Shaping a nanobody against a HigA2-like helix-turn-helix protein

A glycine sits just past the end of a helix in the target, a HigA2-like helix-turn-helix domain-containing protein from Gammaproteobacteria. Having no side chain, a glycine can leave the backbone around it open to a partner's approach.

Target sequence: MIEIEESSGNVYDDLGMDNAIDMSAKSELATKMNEVIKARRLTHVQASEIMGLSQATISGILRGDFRDVGEARMKECLSLLEHDIPDQ

The starting binder is a nanobody of 119 residues: QVQLVESGGGLVQAGGSLRLSCAASGITLSSYWNGWYRQAPGKERELVAGIRSRSSRTYYADSVKGRFTISRDNAKNTVYLQMNSLKPEDTAVYYCAAIELSDNPSDYWGQGTQVTVSS

Predicted starting complex, target first:
């Protein structure tokens, strides 16, 4: 059985599967970040200070604009959120 | 021109101590999130310790907690990493970073300083 995937018509069509897997992993990380931020009622300014990320970068991540943010960087930032102790 | 210059690396025996310094010019370090990162051969760079902008609040990776201390001297525009009870696993190039938290971000990195811990 042959499955044929239709090309999207842009210059990165042949890389679409790898990009989709990478974006899916980043999407999970962004979702976890958002959950922690909401559960702790952090502002984007507070989250920026904890994670060592600019407010522009955090805002982008939380709205799905994380193509140019490395997966390893996002894992690091999630660890910073998870290790932050509210009283410290 | 922004410049971060690390110093204080070297060869030390296990159980020993080193203090790394990162002197900044062209920026005021306390206005940035400051971090020490390390990268061992064959491994990804990892965050070791961080100190928040305009604050004394700190972060430590579990592998160094209790042994390493990050601090910042605003008068000298310098961030330090005091490393005690060093282990061979701490061998890496250590990098200083200053991360801008504004809507127009800039990140600055030093060239790195080698730390080698012999067993």
């Amino acid at each position: 059985m042959i499955e044929i995937e239709e090309s999207s018509g842009n210059v990165y069509d042949d890389l679409g599967m790898d990009n989709a897997i990478d974006m899916s992993a980043k999407s999970e990380l962004a979702t976890k970040m958002n959950e922690v931020i909401k559960a702790r009622r952090l502002t984007h300014v507070q989250a920026s200070e904890i994670m060592g990320l600019s407010q522009a970068t955090i805002s982008g991540i939380l709205r799905g604009d994380f193509r140019d943010v490395g997966e390893a960087r996002m894992k690091e930032c999630l660890s910073l959120l998870e290790h932050d102790i509210p009283d410290q | 021109q922004v410049q971060l210059v690390e110093s204080g690396g070297g060869l030390v025996q296990a159980g020993g101590s080193l203090r790394l310094s990162c002197a900044a010019s062209g920026i005021t370090l306390s206005s940035y999130w400051n971090g020490w990162y390390r990268q061992a051969p064959g491994k990804e760079r990892e965050l070791v310790a961080g100190i928040r902008s305009r604050s004394s609040r700190t972060y430590y990776a579990d592998s160094v907690k209790g042994r390493f201390t990050i601090s910042r001297d605003n008068a000298k525009n310098t961030v330090y990493l005091q490393m005690n009870s060093l282990k061979p696993e701490d061998t890496a190039v250590y990098y200083c970073a200053a991360i801008e938290l504004s809507d127009n971000p800039s990140d600055y990195w030093g060239q790195g300083t080698q730390v080698t811990v012999s067993s």

Every structure and outcome here is a computed prediction, and none comes from an experiment. Residues are numbered sequentially along each chain, without an antibody numbering scheme. Each design is compared with its parent, the best design up to that point, and CDR1, CDR2 and CDR3 are the nanobody's binding loops.

W33G+R57Y is likely a setback. The binder loses a large aromatic side chain in CDR1 and trades a positive charge for a ring in CDR2. Neither this design nor the starting nanobody can be placed reliably on the target, so no contact explains the result.

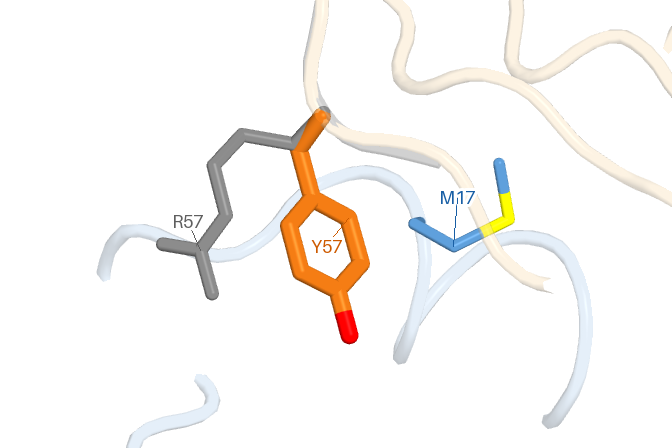
R57Y near target M17, with the parent laid onto the new pose, the old side chain gray, the new one orange and the target blue. The close-ups each come from a single predicted structure, whose polar contacts are dashed; a bond that most other predictions lack is treated as absent in the text.

Y59N+S102V is expected to weaken binding. A small amide replaces a CDR2 ring, and a branched hydrophobic side chain replaces a CDR3 serine. The binding position is uncertain before and after, which leaves the cause open.

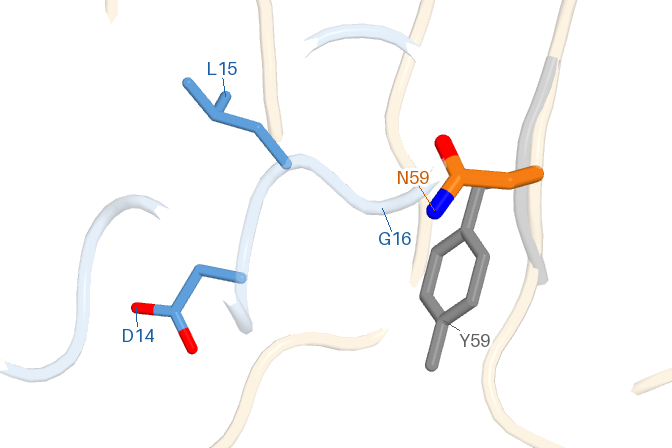
Y59N with target D14, L15 and G16, the parent laid onto the new pose.

The model suggests that R57V+L101I leaves affinity for the target lower than before. Valine removes a CDR2 charge, while isoleucine keeps the CDR3 position hydrophobic but branches closer to the backbone. There are no dependable contacts to compare.

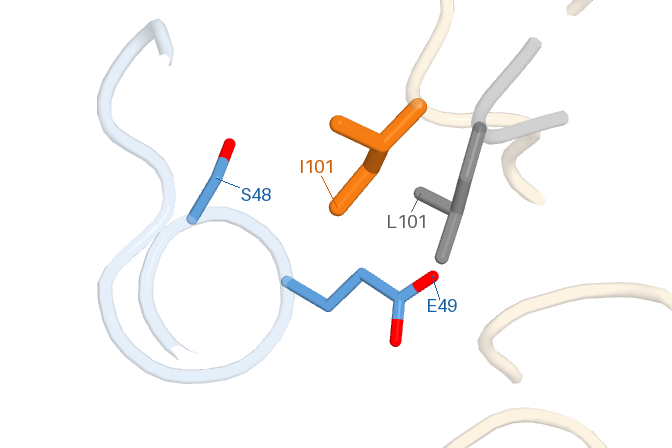
L101I with target S48 and E49, the parent laid onto the new pose.

With R52Q+Y59I, the binder is predicted to hold the target less strongly. Both swaps lie in CDR2, where they remove a positive charge and an aromatic ring. Without a settled complex, the loss cannot be traced to either.

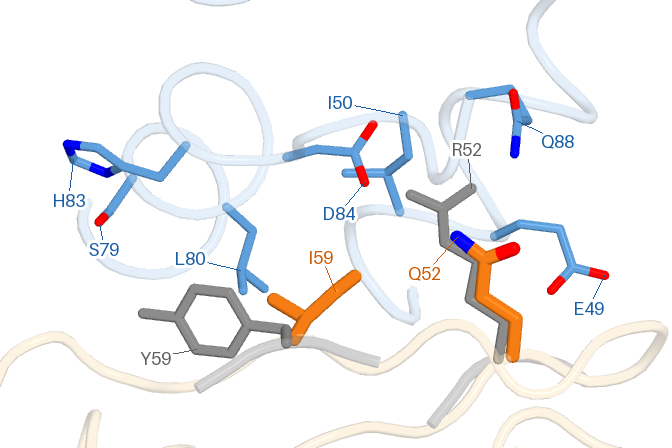
R52Q+Y59I among target E49, I50, S79, L80, H83 and D84.

In the W33Y+R57H design, predicted recognition of the target is poorer than in the parent. Tyrosine keeps a ring in CDR1, though a smaller one, and histidine in CDR2 is shorter than arginine and mostly uncharged. The placement again remains too uncertain to interpret.

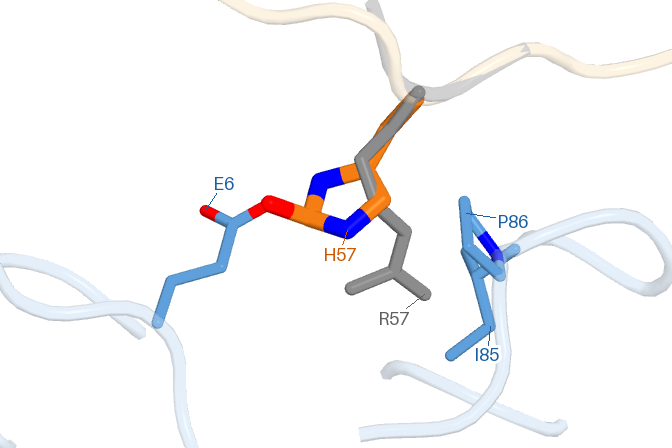
R57H with target E6, I85 and P86, the parent laid onto the new pose.

Versus the parent, the R52N+Y59S design is probably the weaker binder. Large CDR2 side chains give way to small polar ones with less reach and less surface for packing. Whether that causes the decline is unclear, since no trustworthy interface emerges.

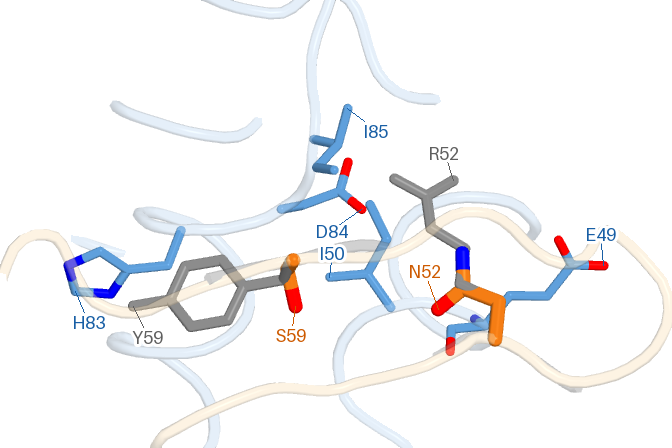
R52N+Y59S with target E49, I50, H83, D84 and I85, the parent laid onto the new pose.

W33A+R52Y is likely a step backward. It takes an aromatic side chain out of CDR1 and puts one into CDR2 at the cost of a charge. The docking is still unresolved and offers no explanation, and the starting nanobody remains the parent.

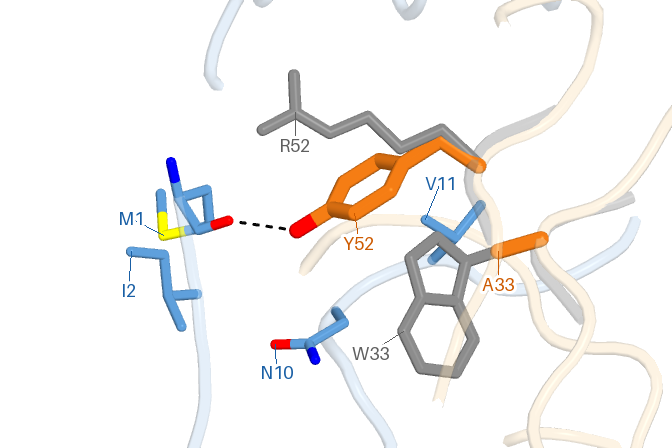
W33A+R52Y with target M1, I2, N10 and V11, the parent laid onto the new pose.

E100S+N104S is expected to improve binding greatly. The nanobody now takes up a definite position, yet neither new CDR3 serine keeps a steady hold on the target, so direct contacts do not explain the gain. The site includes the acidic target residues E49, E76 and D84, and removing a glutamate may ease repulsion. Smaller side chains may also let the loop settle. Neither swap can be credited alone, and both are carried forward.

In this new parent, binder W33 hydrogen-bonds to the backbone of target E49 and rests against target G52, the glycine at the helix end, and L80. Binder R52 and R57 form salt bridges, pairings of opposite charges, with target D84.

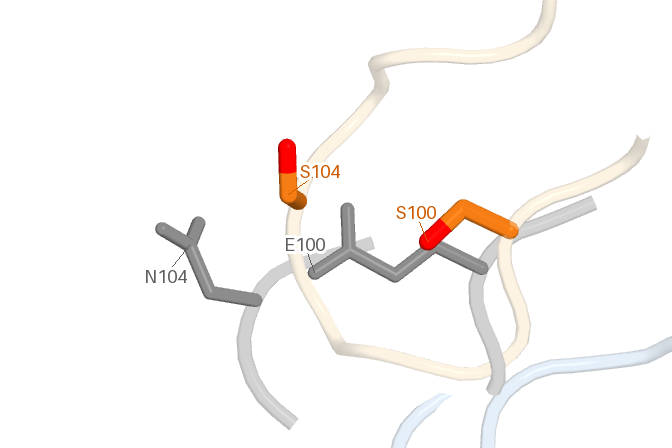
E100S+N104S, with no target residue close enough to be drawn.

The model suggests that Y59T+D103N lowers affinity. In the parent, Y59 in CDR2 hydrogen-bonds to target S79 and lies against L80 and H83, whereas the shorter threonine reaches only L80. In CDR3, D103 merely grazes target S54, Q55 and A56, while asparagine sits against A56 and bonds to its backbone.

The rest of the interface shifts too. Binder W33 loses target L80 and gains packing against E49, and binder D62 loses a hydrogen bond to target H83. The backbones of binder L47 and S53 gain bonds to target E76 and E49, respectively. The new bonds apparently fail to repay what is lost around target L80 and H83, and the parent stays.

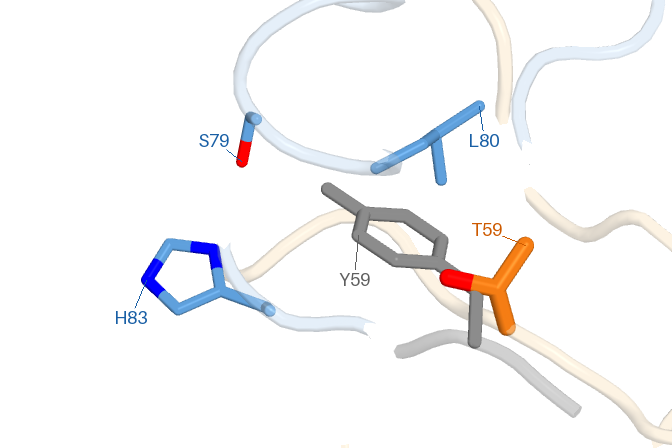
Y59T beside target S79, L80 and H83.

With W33S+R57L, the binder is predicted to bind far less strongly, and it no longer has a reliable position. Serine is too small to do what W33 does in CDR1, bonding to the target E49 backbone while covering G52 and L80. In CDR2, leucine cannot reproduce the salt bridge from R57 to target D84 or its hydrogen bond to the I85 backbone. This pair alone cannot show which loss matters.

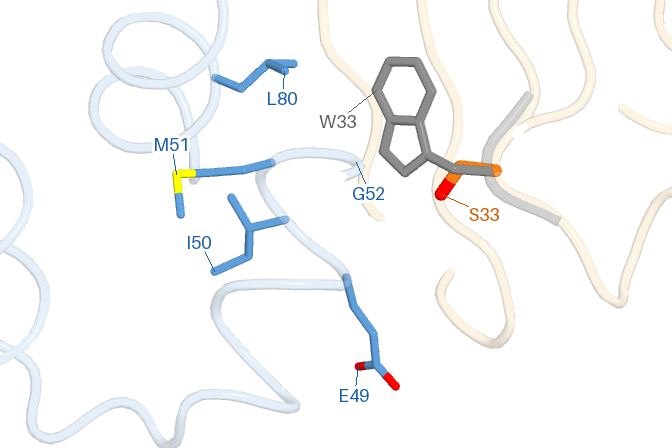
W33S laid onto the parent's pose, with target E49, I50, M51, G52 and L80.

In the L101K+D103S design, modelled recognition is far poorer than in the parent, and the docking becomes uncertain. Binder L101 in CDR3 had been lying against target E49, G52 and L53, while binder D103 only brushed the surface. Lysine might seem a good match for the target's glutamate, but its charge could end up partly buried against the glycine and leucine. The accompanying serine may share the blame.

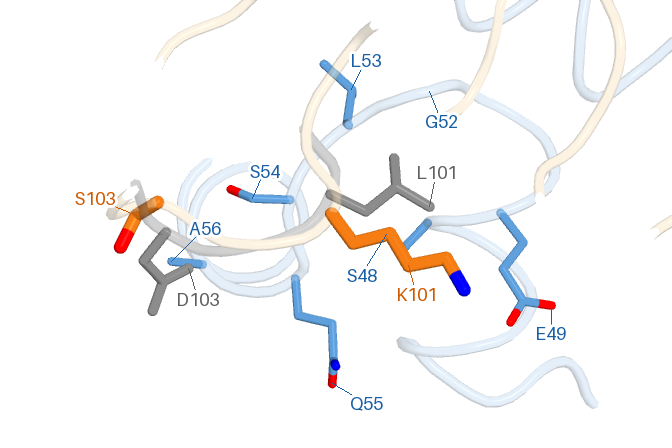
L101K+D103S laid onto the parent's pose, with target S48, E49 and G52 through A56.

Versus the parent, the R52K+L101Y design is probably much the weaker binder. Binder R52 stretches along target E49 and I50 and pairs with D84. Lysine keeps the charge but lacks arginine's flat, broadly hydrogen-bonding tip, and tyrosine may be too large for the leucine's place beside target G52. Either could explain why the complex is no longer well defined.

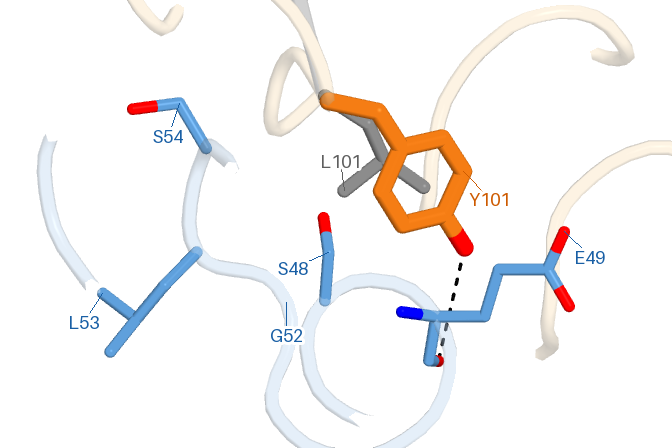
L101Y beside target S48, E49, G52, L53 and S54.

I99L+L101T is likely an improvement. Binder position 99 stays at the margin, with leucine grazing target R73 as well as G52. At binder position 101, threonine keeps the contact with target G52, gives up E49 and L53, and settles against S48, to which its backbone also hydrogen-bonds. Binder W33 gains a bond to the target I50 backbone.

A smaller side chain at 101 plausibly lets CDR3 approach the helix end more closely, although the swaps are not tested separately. Both pass into the new parent.

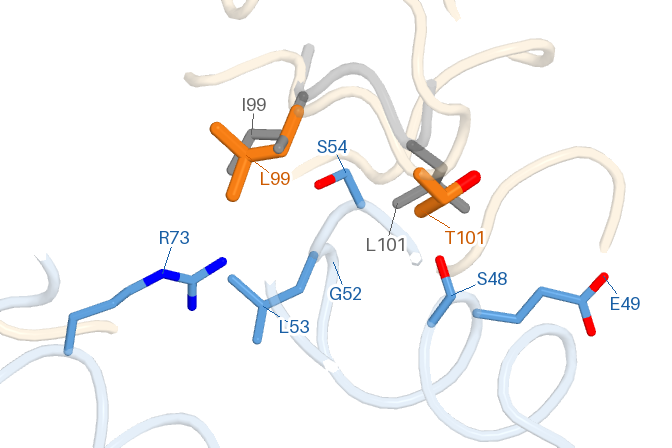
I99L+L101T with target S48, E49, G52, L53, S54 and R73.

R57I+S102T is expected to leave binding about as it is. Binder R57 has salt bridges to target D84 and D87 and a hydrogen bond to the I85 backbone, and isoleucine replaces them with no lasting contact. Threonine in CDR3 skims target S54 just as serine did.

The contacts would suggest a loss, so they do not account for the tie. Salt bridges exposed to water often contribute little, which may be the case here. The parent is retained, with R57 and S102.

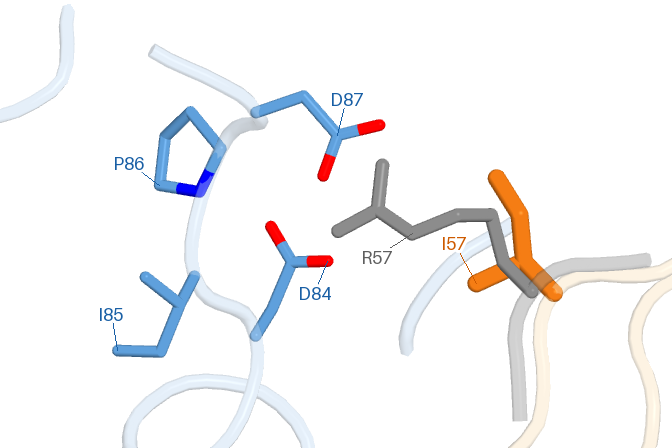
R57I beside target D84, I85, P86 and D87.

The model suggests that R52D+S100L leaves affinity far lower than before, with no dependable placement. Aspartate puts a negative charge where binder R52 had lain along target E49 and I50 and paired with D84, so attraction probably turns into repulsion. Leucine also adds bulk in CDR3, where S100 just reaches target G52, L53 and S54, and it may crowd that loop.

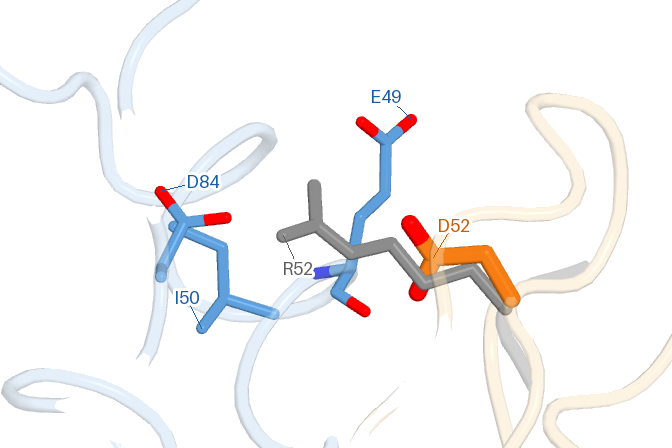
R52D laid onto the parent's pose, with target E49, I50 and D84.

With R57Y+Y59S, the binder is predicted to bind much less strongly and loses its defined position. Tyrosine cannot form the salt bridges from binder R57 to target D84 and D87. Serine lacks the ring with which binder Y59 covers target L80 and H83 while bonding to S79. Since the arginine could be spared in R57I+S102T, suspicion falls on Y59S, though a bulky ring at 57 could do harm of its own.

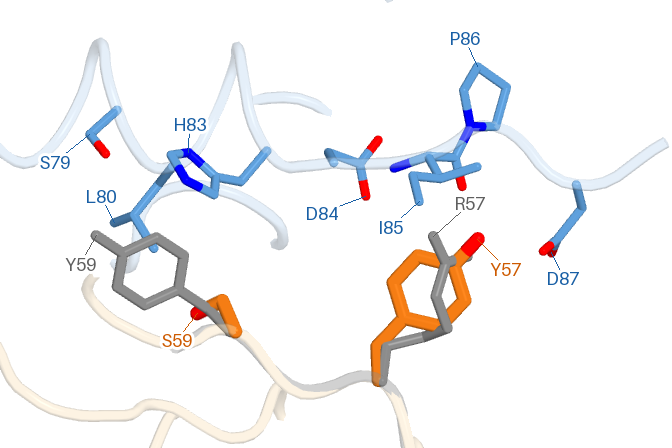
R57Y+Y59S laid onto the parent's pose, with target S79, L80 and H83 through D87.

In the T101H+D103E design, computed recognition is far poorer than in the parent, and no clear binding position survives. Histidine brings a ring to the spot where compact binder T101 meets target S48 and G52. Glutamate keeps the charge of binder D103 but lengthens a side chain that, in this parent, bonds to the target A56 backbone. Crowding of CDR3 is a reasonable guess, and either swap could cause it.

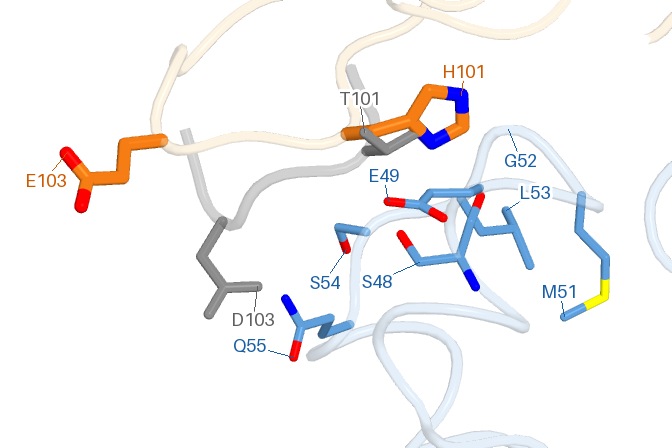
T101H+D103E laid onto the parent's pose, with target S48, E49 and M51 through Q55.

Versus the parent, the S53P+S106Y design is probably the stronger binder. In CDR2, proline leans against target E49, where serine had no steady contact, and neighboring binder R54 gains a salt bridge to the same glutamate. Position 106 in CDR3 has no lasting target contact before or after. Elsewhere, binder S100 gains a backbone-to-backbone hydrogen bond with target S54 and binder T101 now meets target E49, while binder D103 loses its bond to target A56.

Proline restricts the backbone and may hold CDR2 in a shape that suits the site, but an indirect effect of the tyrosine cannot be excluded. Both swaps are kept.

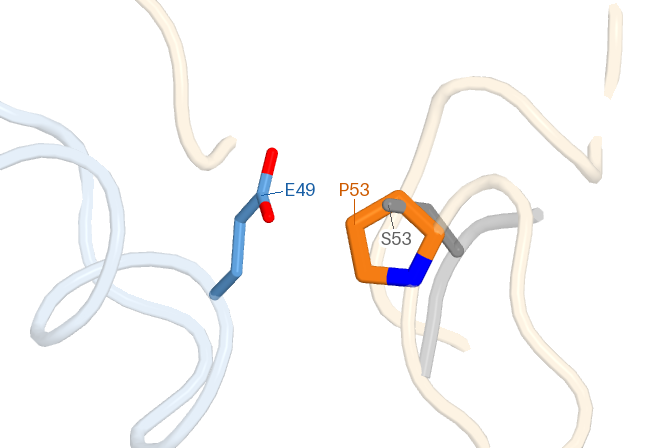
S53P beside target E49.

The best design overall carries S53P+I99L+E100S+L101T+N104S+S106Y. It has a confidently modelled interface and is predicted to bind far better than the starting nanobody.

Final sequence: QVQLVESGGGLVQAGGSLRLSCAASGITLSSYWNGWYRQAPGKERELVAGIRPRSSRTYYADSVKGRFTISRDNAKNTVYLQMNSLKPEDTAVYYCAALSTSDSPYDYWGQGTQVTVSS

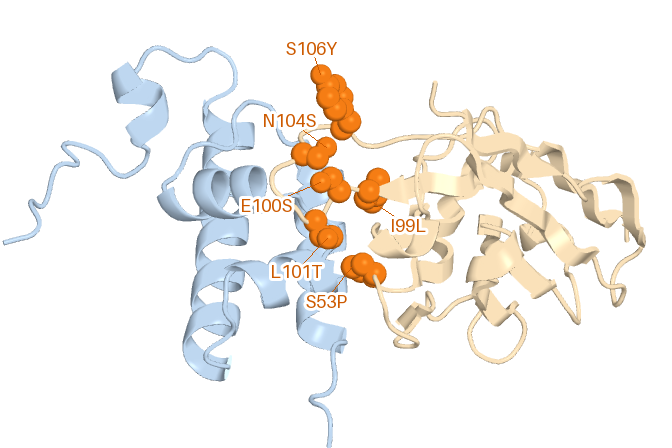
The whole final complex, with the target pale blue, the binder pale orange and the side chains that differ from the start as orange spheres.

The predictions favor a binder that lays aromatic and hydrophobic side chains around target L80. Binder W33 spans target L80 and G52 while bonding to the E49 and I50 backbone, and binder Y59 covers target L80 and H83. Every design that replaces either ring fares worse, though always alongside another swap. The unchanged framework joins in, with binder L47 against target E76 and L80, and binder Y37 hydrogen-bonded to target E76.

For the target's acidic residues, the predictions favor arginines in CDR2: binder R52 facing target D84, and binder R54, next to P53, facing target E49. No design that replaces R52 holds up, even with lysine, whereas binder R57 appears more negotiable despite its salt bridges.

Along target S48 to Q55, they favor small polar residues in CDR3, where binder S100, T101 and S102 hydrogen-bond through their own backbone to target S54 or Q55. As far as paired swaps can show, the things to avoid are a negative charge at binder position 52 or 100, long or bulky side chains at 100 and 101, and loss of the rings at 33 and 59.